Mutating a nanobody against ribosomal protein eL22-like 1

The nanobody covered a patch of ribosomal protein eL22-like 1 made mostly of loops, where aromatic and aliphatic side chains lay among aspartates, asparagines and accessible backbone groups. Nobody measured binding here: every structure and outcome below came from computational prediction.

Target sequence: MAPQKDKKPKKSTWRFHLDLTHPVEDGIFDSGNFEQFLREKVKVNGKTGNLGNVVHIERLKNKITVVSEKQFSKRYLKYLTKKYLKKNNLRDWLRVVASDKETYELRYFQISQDEDGSESED

Starting nanobody: EVQLVESGGGLVQTGGSLRLSCTASGSLSSFLIMGWYRQVPGTQYELVAGILLSGGTGYEDSVKGRFTISRDNAKNTLYLQMNSLKPEDTGMYYCAGFLSITGENSWGQGTQVTVSS

Predicted complex (target, then binder):
């Protein structure tokens, strides 16, 4: 007769997105190769190459979604993405930019008007 | 293998202009993105201007409005028009491009730009 019914759900699922649309459409970025890189490099329990049922990586069109059942930071995803860019000689051309709380976007080196100085200065 | 050769550097007074050229041994359209790097003495290389094969351009903040990158695919040449030059623009300027077929960057040998006070 344990009256333990007010158990708050713990957030045990971490979900982040990578928007690769522009460089893939321009032919500069191979999203399939990048997906495979993530599958090989994401560490689970300190080991790479063993995603099991813990980390699920999906690619839909030119977006990649990473879902993890263990703690997984957005910054870790940024780190891996930068590592891929450097390995593939793209680090100077592409930047990993946060587009919202759960999403990174690949943008070209200062080609778009993504500075928000007039609004964010206040 | 595509080689890049820069030209057009030199000595110029503050406020002057130079146009750098970069000629490719193969088709310039082999590079999906190209750009100009510079190395100011005692610093690391910095990408100051870039251009996509599709025509989009981008600039480092300190050169925006003063430098213009362009490409002429018929002449196999990438250009950097540099106006209102300042002493801090002094450096070795390199042409570079990302060659999609190899997944590697090609670099030129560099051309010196010196801006005197």
């Amino acid at each position: 007769m344990a009256p333990q019914k007010d158990k708050k759900p713990k957030k045990s699922t971490w979900r982040f997105h990578l928007d690769l649309t522009h460089p893939v459409e321009d032919g500069i970025f191979d999203s399939g190769n990048f997906e495979q890189f993530l599958r090989e490099k994401v560490k689970v329990n300190g080991k790479t190459g063993n995603l099991g049922n813990v980390v699920h990586i999906e690619r839909l069109k030119n977006k990649i979604t990473v879902v993890s059942e263990k703690q997984f930071s957005k910054r870790y995803l940024k780190y891996l993405t930068k590592k891929y860019l450097k390995k593939n000689n793209l680090r100077d051309w592409l930047r990993v930019v946060a587009s919202d709380k759960e999403t990174y976007e690949l943008r070209y080196f200062q080609i778009s008007q993504d500075e928000d100085g007039s609004e964010s200065e206040d | 293998e595509v080689q890049l050769v820069e030209s057009g550097g030199g000595l110029v007074q503050t406020g002057g202009s130079l146009r750098l050229s970069c000629t490719a041994s193969g088709s310039l359209s082999s590079f999906l993105i190209m750009g100009w790097y510079r190395q100011v003495p005692g610093t690391q290389y910095e990408l100051v201007a870039g251009i996509l094969l599709s025509g989009g351009t981008g600039y480092e903040d300190s050169v925006k409005g003063r430098f213009t990158i362009s490409r002429d695919n018929a002449k196999n040449t990438l250009y950097l028009q540099m106006n209102s030059l300042k002493p801090e623009d002094t450096g070795m300027y390199y042409c570079a491009g990302f060659l999609s077929i190899t997944g590697e960057n090609s670099w030129g040998q560099g051309t010196q730009v010196t801006v005197s006070s």

Numbering runs sequentially along each chain, with no antibody scheme applied. At the start, the binder's Ile33, Tyr37, Leu47 and Phe98 gathered around target Trp93. Binder Leu32 rested on target Gly27 and Ile28, and binder Leu52 on target Tyr108. Hydrogen bonds linked binder Tyr37 to target Asp92, the binder's Gly103 backbone to target Asn89, and binder Asn105 to the target's Trp93 and Asn89 backbone.

In round 1, I33F, T57F and N105F together were judged likely to be very detrimental to binding relative to the starting design. The variant could not be placed reliably on the target. Binder Ile33 had nestled against target Ile28, Trp93 and Tyr108, while binder Thr57 was peripheral. A ring at position 33 may have crowded the site, and phenylalanine could not supply Asn105's side-chain hydrogen bonds. The starting sequence remained the working design.

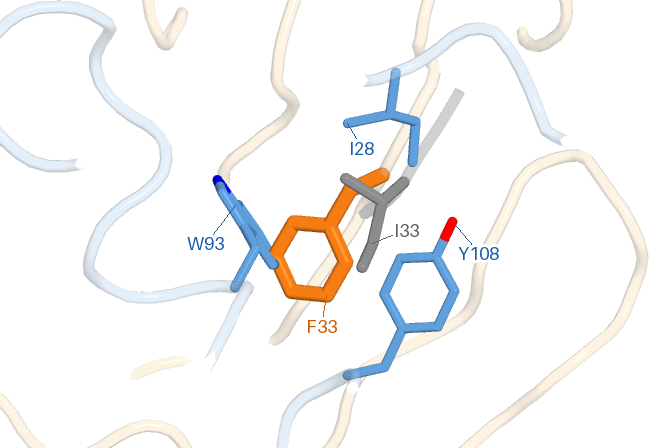
I33F laid onto the earlier pose, with the old side chain gray, the new one orange, and target Ile28, Trp93 and Tyr108 blue. These views use one predicted model apiece and draw its polar contacts as dashes; the text goes by what most predictions agree on, which may be fewer bonds.

Round 2 examined L52I, Y59L and N105K, and the predicted result was a large loss of binding relative to the working design. No dependable complex emerged. Binder Tyr59 had only grazed the target, so likelier causes were altered branching beside target Tyr108, or a long lysine failing to reproduce the hydrogen bonds of binder Asn105. None was kept.

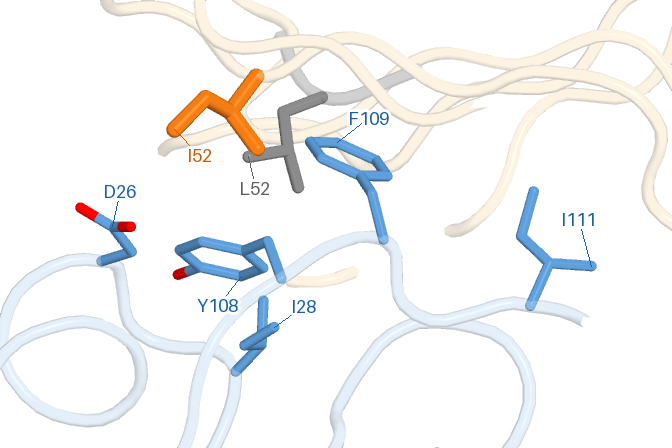
L52I with target Asp26, Ile28, Tyr108, Phe109 and Ile111.

Following Y59I, G103I and E104Q in round 3, the binder was expected to bind less tightly than the working design. Its Ile59 now met target Ile111, and its Ile103 met target Asn88 while keeping the backbone bond to Asn89. Binder Gln104 stayed marginal, like the glutamate before it. The added packing did not explain the decline, and the set was dropped.

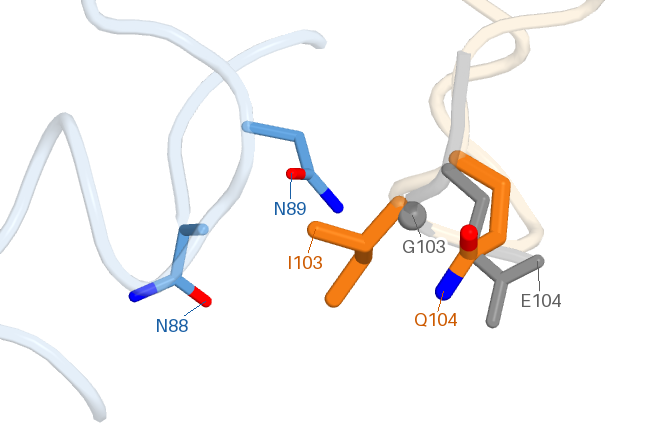
G103I and E104Q beside target Asn88 and Asn89.

In round 4, the prediction was that G58F and F98Y might render the binder more potent than the working design. Binder Gly58 had hardly reached the target, whereas Phe58 lay against target Tyr108. Binder Tyr98 gave up target Ile28 but still covered Asn89, Leu90 and Trp93, and added a hydrogen bond to the Asn88 backbone, which its hydroxyl made possible.

Elsewhere, binder Leu52 gained contact with target Asp26 and binder Ala96 with target Trp93, while binder Tyr37 shifted its hydrogen bond to the backbone of target Asp92. The aromatic pairing, the new polar link or both could have helped. Both mutations entered the working design.

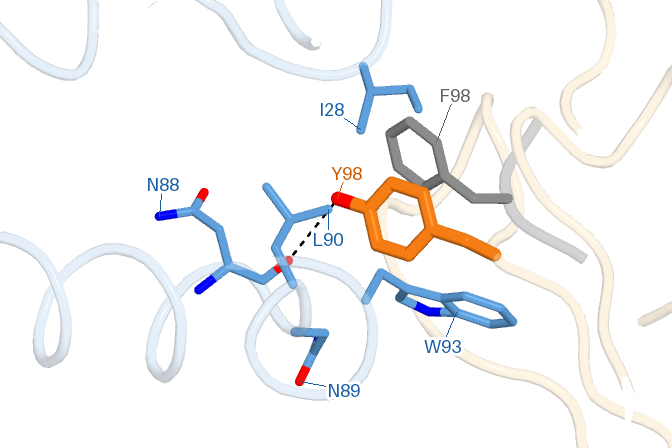
F98Y among target Ile28, Asn88, Asn89, Leu90 and Trp93.

In round 5, G35W, placed in the working design, seemed strongly unfavorable to predicted binding. Binder Gly35 had sat just within reach of target Trp93, and the variant had no trustworthy bound orientation. One reading was that glycine left room for the target's indole ring, and a tryptophan on the binder competed for it. Glycine stayed.

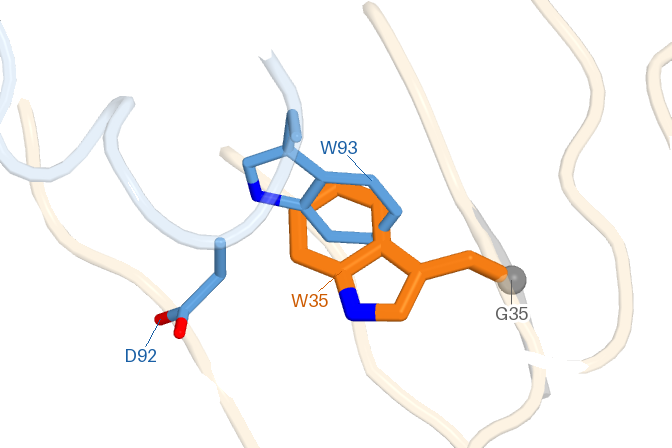
G35W laid onto the earlier pose, near target Asp92 and Trp93.

Round 6 put I33P and Y98L on the binder: computed binding went down against the working design. Pro33 held on to target Ile28 and Trp93 but lost Tyr108. Binder Leu98 lost the bond to the target's Asn88 backbone and merely brushed Asn89, Leu90 and Trp93. Both replacements apparently lacked the reach of the originals, and neither was retained.

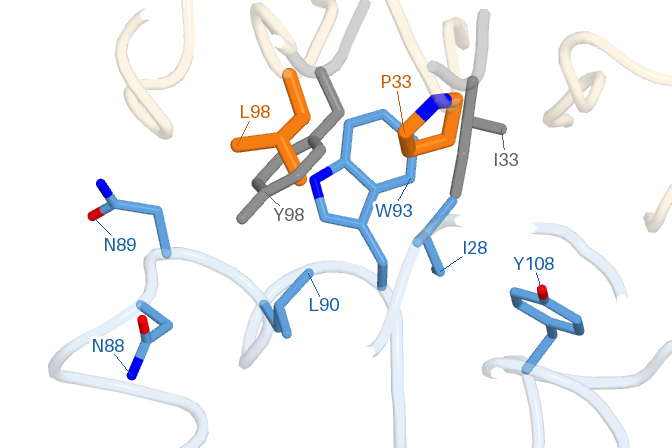
Y98L and I33P with target Ile28, Asn88, Asn89, Leu90, Trp93 and Tyr108.

In round 7, G35P was predicted to be highly detrimental to binding relative to the working design. No convincing complex remained. Proline adds bulk, restricts the backbone and removes an amide hydrogen, any of which might have disturbed the binder strand facing target Trp93. It was discarded.

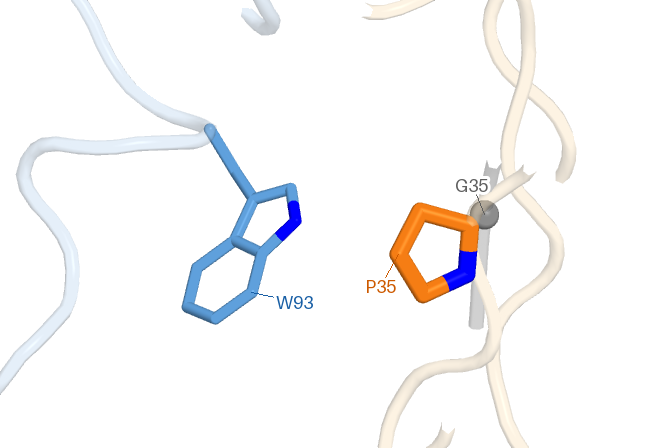
G35P next to target Trp93.

Round 8 looked at G35S, and the modelled result was a steep loss of binding relative to the working design. Even this small side chain left the binder without a reliable placement, so it was not kept. That suggested almost no spare room beside target Trp93, or a backbone shape that depended on glycine.

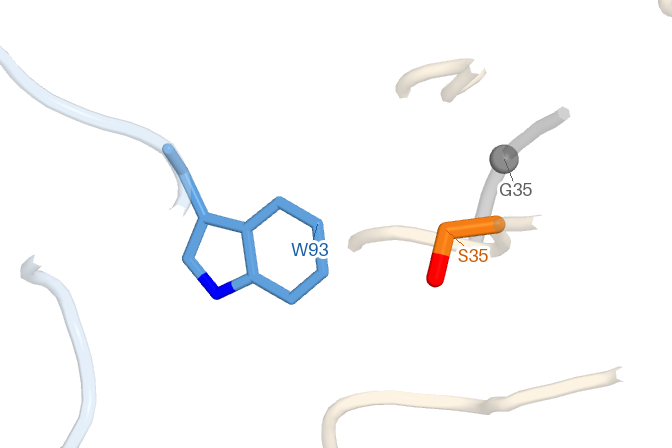
G35S next to target Trp93.

After L32V, G97Y and G103L in round 9, the binder was expected to bind about as tightly as the working design. Its Val32 kept target Ile28 and added Asp26, its Tyr97 skimmed target Trp93 as glycine had, and its Leu103 preserved the backbone bond to target Asn89. Binder Ser100 picked up target Ile28 and a bond to the Gly27 backbone. However, binder Tyr37 and Ala96 lost their packing against target Trp93, and Tyr37's bond returned to the side chain of target Asp92. Gains and losses may have cancelled, and the working design stood.

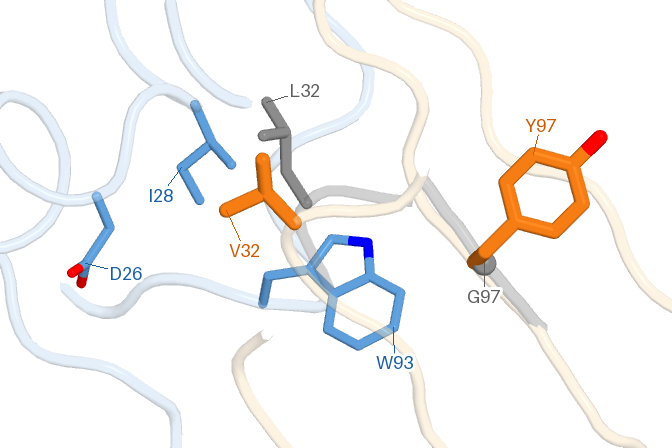
L32V and G97Y with target Asp26, Ile28 and Trp93, the old binder laid onto the new pose.

In round 10, modelling suggested that I33W, G35R and Y98I could make the binder far less potent than the working design. No credible bound arrangement was found, and all were dropped. Losing binder Gly35 could have sufficed, given the single mutations there, but the set also added bulk near target Trp93 and removed the hydroxyl that had reached target Asn88.

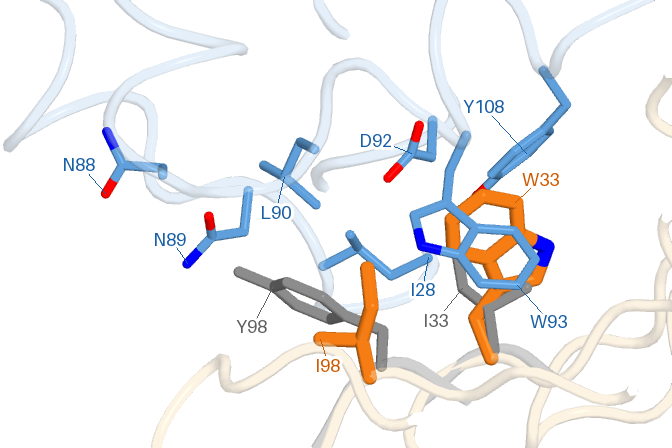
I33W and Y98I laid onto the earlier pose, with target residues including Ile28, Asn88, Trp93 and Tyr108.

In round 11, L32T and N105D appeared very unfavorable to computed binding when placed in the working design. Binder Thr32 touched target Gly27 and Ile28, and binder Ser100 gained a bond to the Gly27 backbone. Binder Asp105 still bonded to target Trp93, but lost the Asn89 backbone and sat close to the negative charge of target Asp92. Trading an amide donor for a repelling carboxylate was a plausible cause, although it was not tested alone. The pair was set aside.

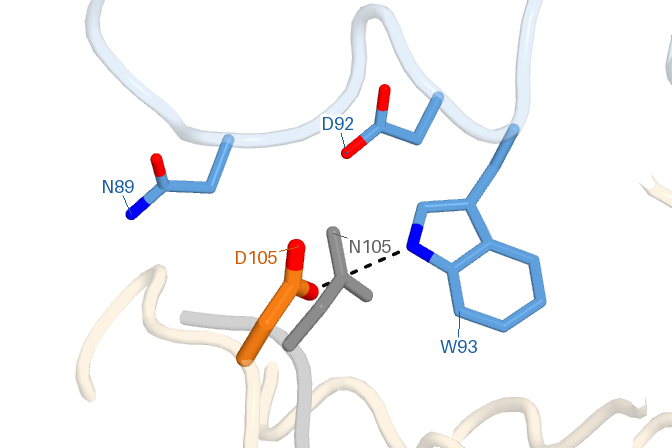
N105D with target Asn89, Asp92 and Trp93.

Round 12 put S29L, G103R and E104R on the binder: predicted binding went up against the working design. Arg103 kept its backbone bond to target Asn89 and reached across to hydrogen bond with the backbone of target Gly27 and Ile28, a job suited to a long side chain rich in donors. Binder Arg104 still only grazed target Asn89, and binder position 29 had no lasting contact before or after. Extra positive charge may also have suited the target's nearby aspartates. The contributions were not separated, and all three were carried forward.

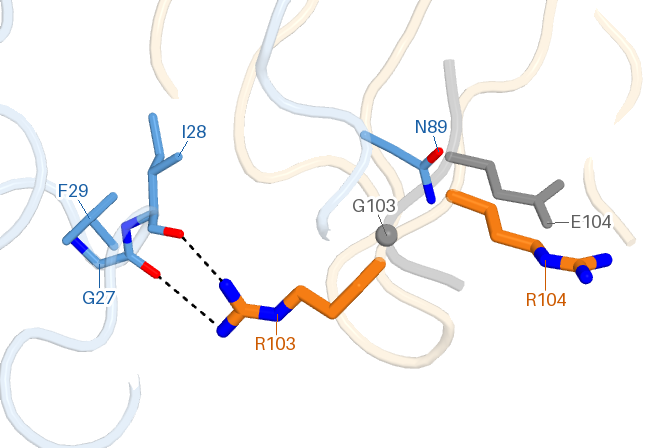
G103R and E104R with target Gly27, Ile28, Phe29 and Asn89.

In round 13, L29S, F58G and I101S were computed as likely to be detrimental to binding relative to the working design. Binder positions 29 and 101 stayed clear of the target, while Gly58 lost the ring contact with target Tyr108 and scarcely reached Phe109. Binder Ile33 gained target Phe109, but binder Tyr37 stopped packing against target Asp92. This hinted that Phe58 was useful without isolating it, and the working design was unchanged.

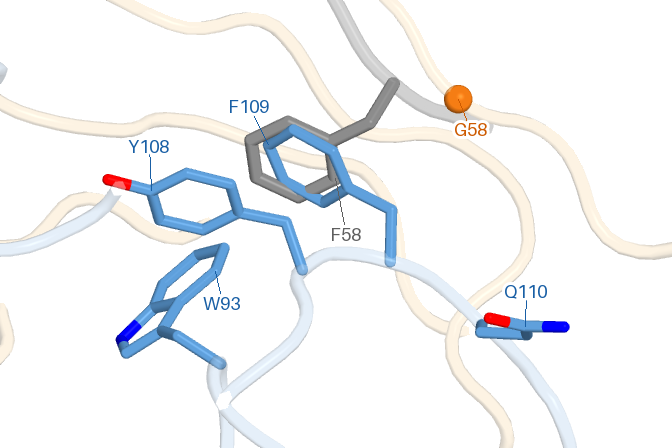
F58G with target Trp93, Tyr108, Phe109 and Gln110.

Round 14 examined L52P, and the result was a predicted gain in binding over the working design. Binder Leu52 had touched target Asp26 and Tyr108, whereas Pro52 touched only Asp26, so the contacts did not account for the gain. Proline may have steadied CDR2 in a suitable shape. It joined the working design.

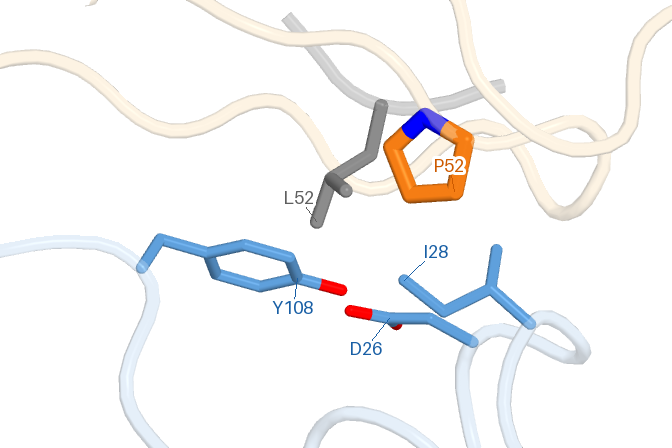
L52P with target Asp26, Ile28 and Tyr108.

Following L32M and G97R in round 15, the binder was expected to bind much less tightly than the working design. It no longer settled convincingly on the target, and neither mutation was kept. Methionine may have fitted target Ile28 less well than leucine had, or arginine may have buried a charge near target Trp93. Size alone was a weak explanation, since binder position 97 had accepted tyrosine in round 9.

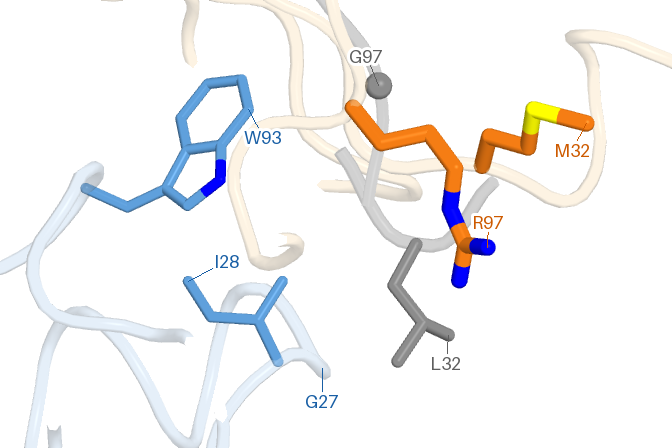
L32M and G97R laid onto the earlier pose, with target Gly27, Ile28 and Trp93.

In round 16, I33T, M34Y and R104Y were predicted to leave the binder far less potent than the working design. The complex was too uncertain to read, and the set was discarded. Binder Met34 and Arg104 had made only glancing contact. A polar threonine may have weakened the hydrophobic packing against target Ile28, Trp93 and Tyr108, or tyrosine at the usually inward-facing position 34 may have strained the nanobody's core.

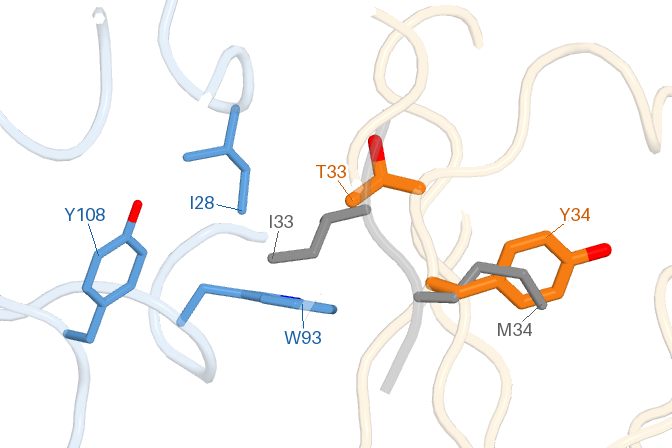
I33T and M34Y with target Ile28, Trp93 and Tyr108.

In round 17, L32F, G35E and F58L, placed in the working design, seemed severely unfavorable to modelled binding. No well-defined complex resulted, and none was adopted. Replacing binder Gly35, here with an acid near target Trp93 and Asp92, was the leading suspect, though altered packing on target Ile28, Tyr108 and Phe109 could have contributed.

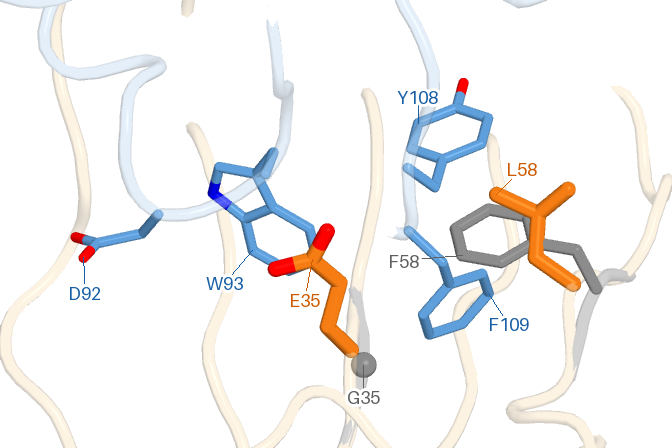
F58L and G35E laid onto the earlier pose, with target Asp92, Trp93, Tyr108 and Phe109.

The best design overall came from round 14 and carried S29L, L52P, G58F, F98Y, G103R and E104R. Its predicted binding was far better than the starting nanobody's, with moderate confidence in the modelled interface.

Final nanobody: EVQLVESGGGLVQTGGSLRLSCTASGSLLSFLIMGWYRQVPGTQYELVAGIPLSGGTFYEDSVKGRFTISRDNAKNTLYLQMNSLKPEDTGMYYCAGYLSITRRNSWGQGTQVTVSS

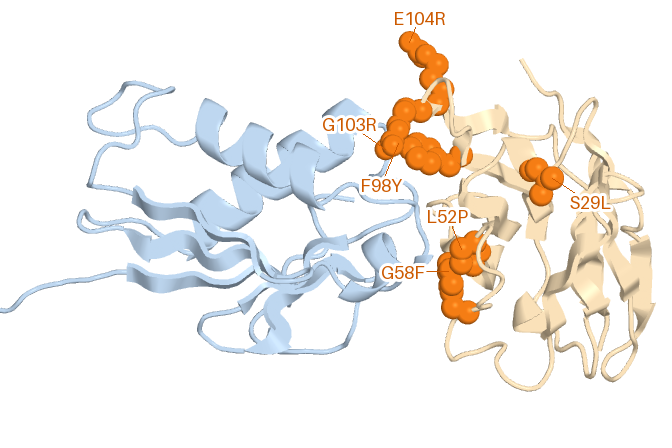
The whole final complex, with the target pale blue, the binder pale orange and side chains that differ from the start as orange spheres.

For this target, the predictions favored a hydrophobic cradle for its Trp93, built from binder Ile33, Tyr37, Leu47, Ala96 and Tyr98, with glycine left at position 35. Around that, they favored an aliphatic residue at binder position 32 against target Ile28, a ring at 58 against target Tyr108 and Phe109, and proline at 52 beside target Asp26.

The preferred polar partners were binder Tyr98 for the target's Asn88 backbone, binder Tyr37 for its Asp92 backbone, and the neutral amide of binder Asn105 for its Asn89 backbone, Asp92 and Trp93. Arginines at binder positions 103 and 104 were favored as part of a set, although Arg103 retained only its backbone bond to target Asn89 in the final model.

The clearest thing to avoid was a side chain at binder position 35. With less certainty, because those mutations came in groups, the predictions also disfavored replacing binder Ile33, removing the rings at 58 or 98, and exchanging Asn105, including for an acid beside target Asp92.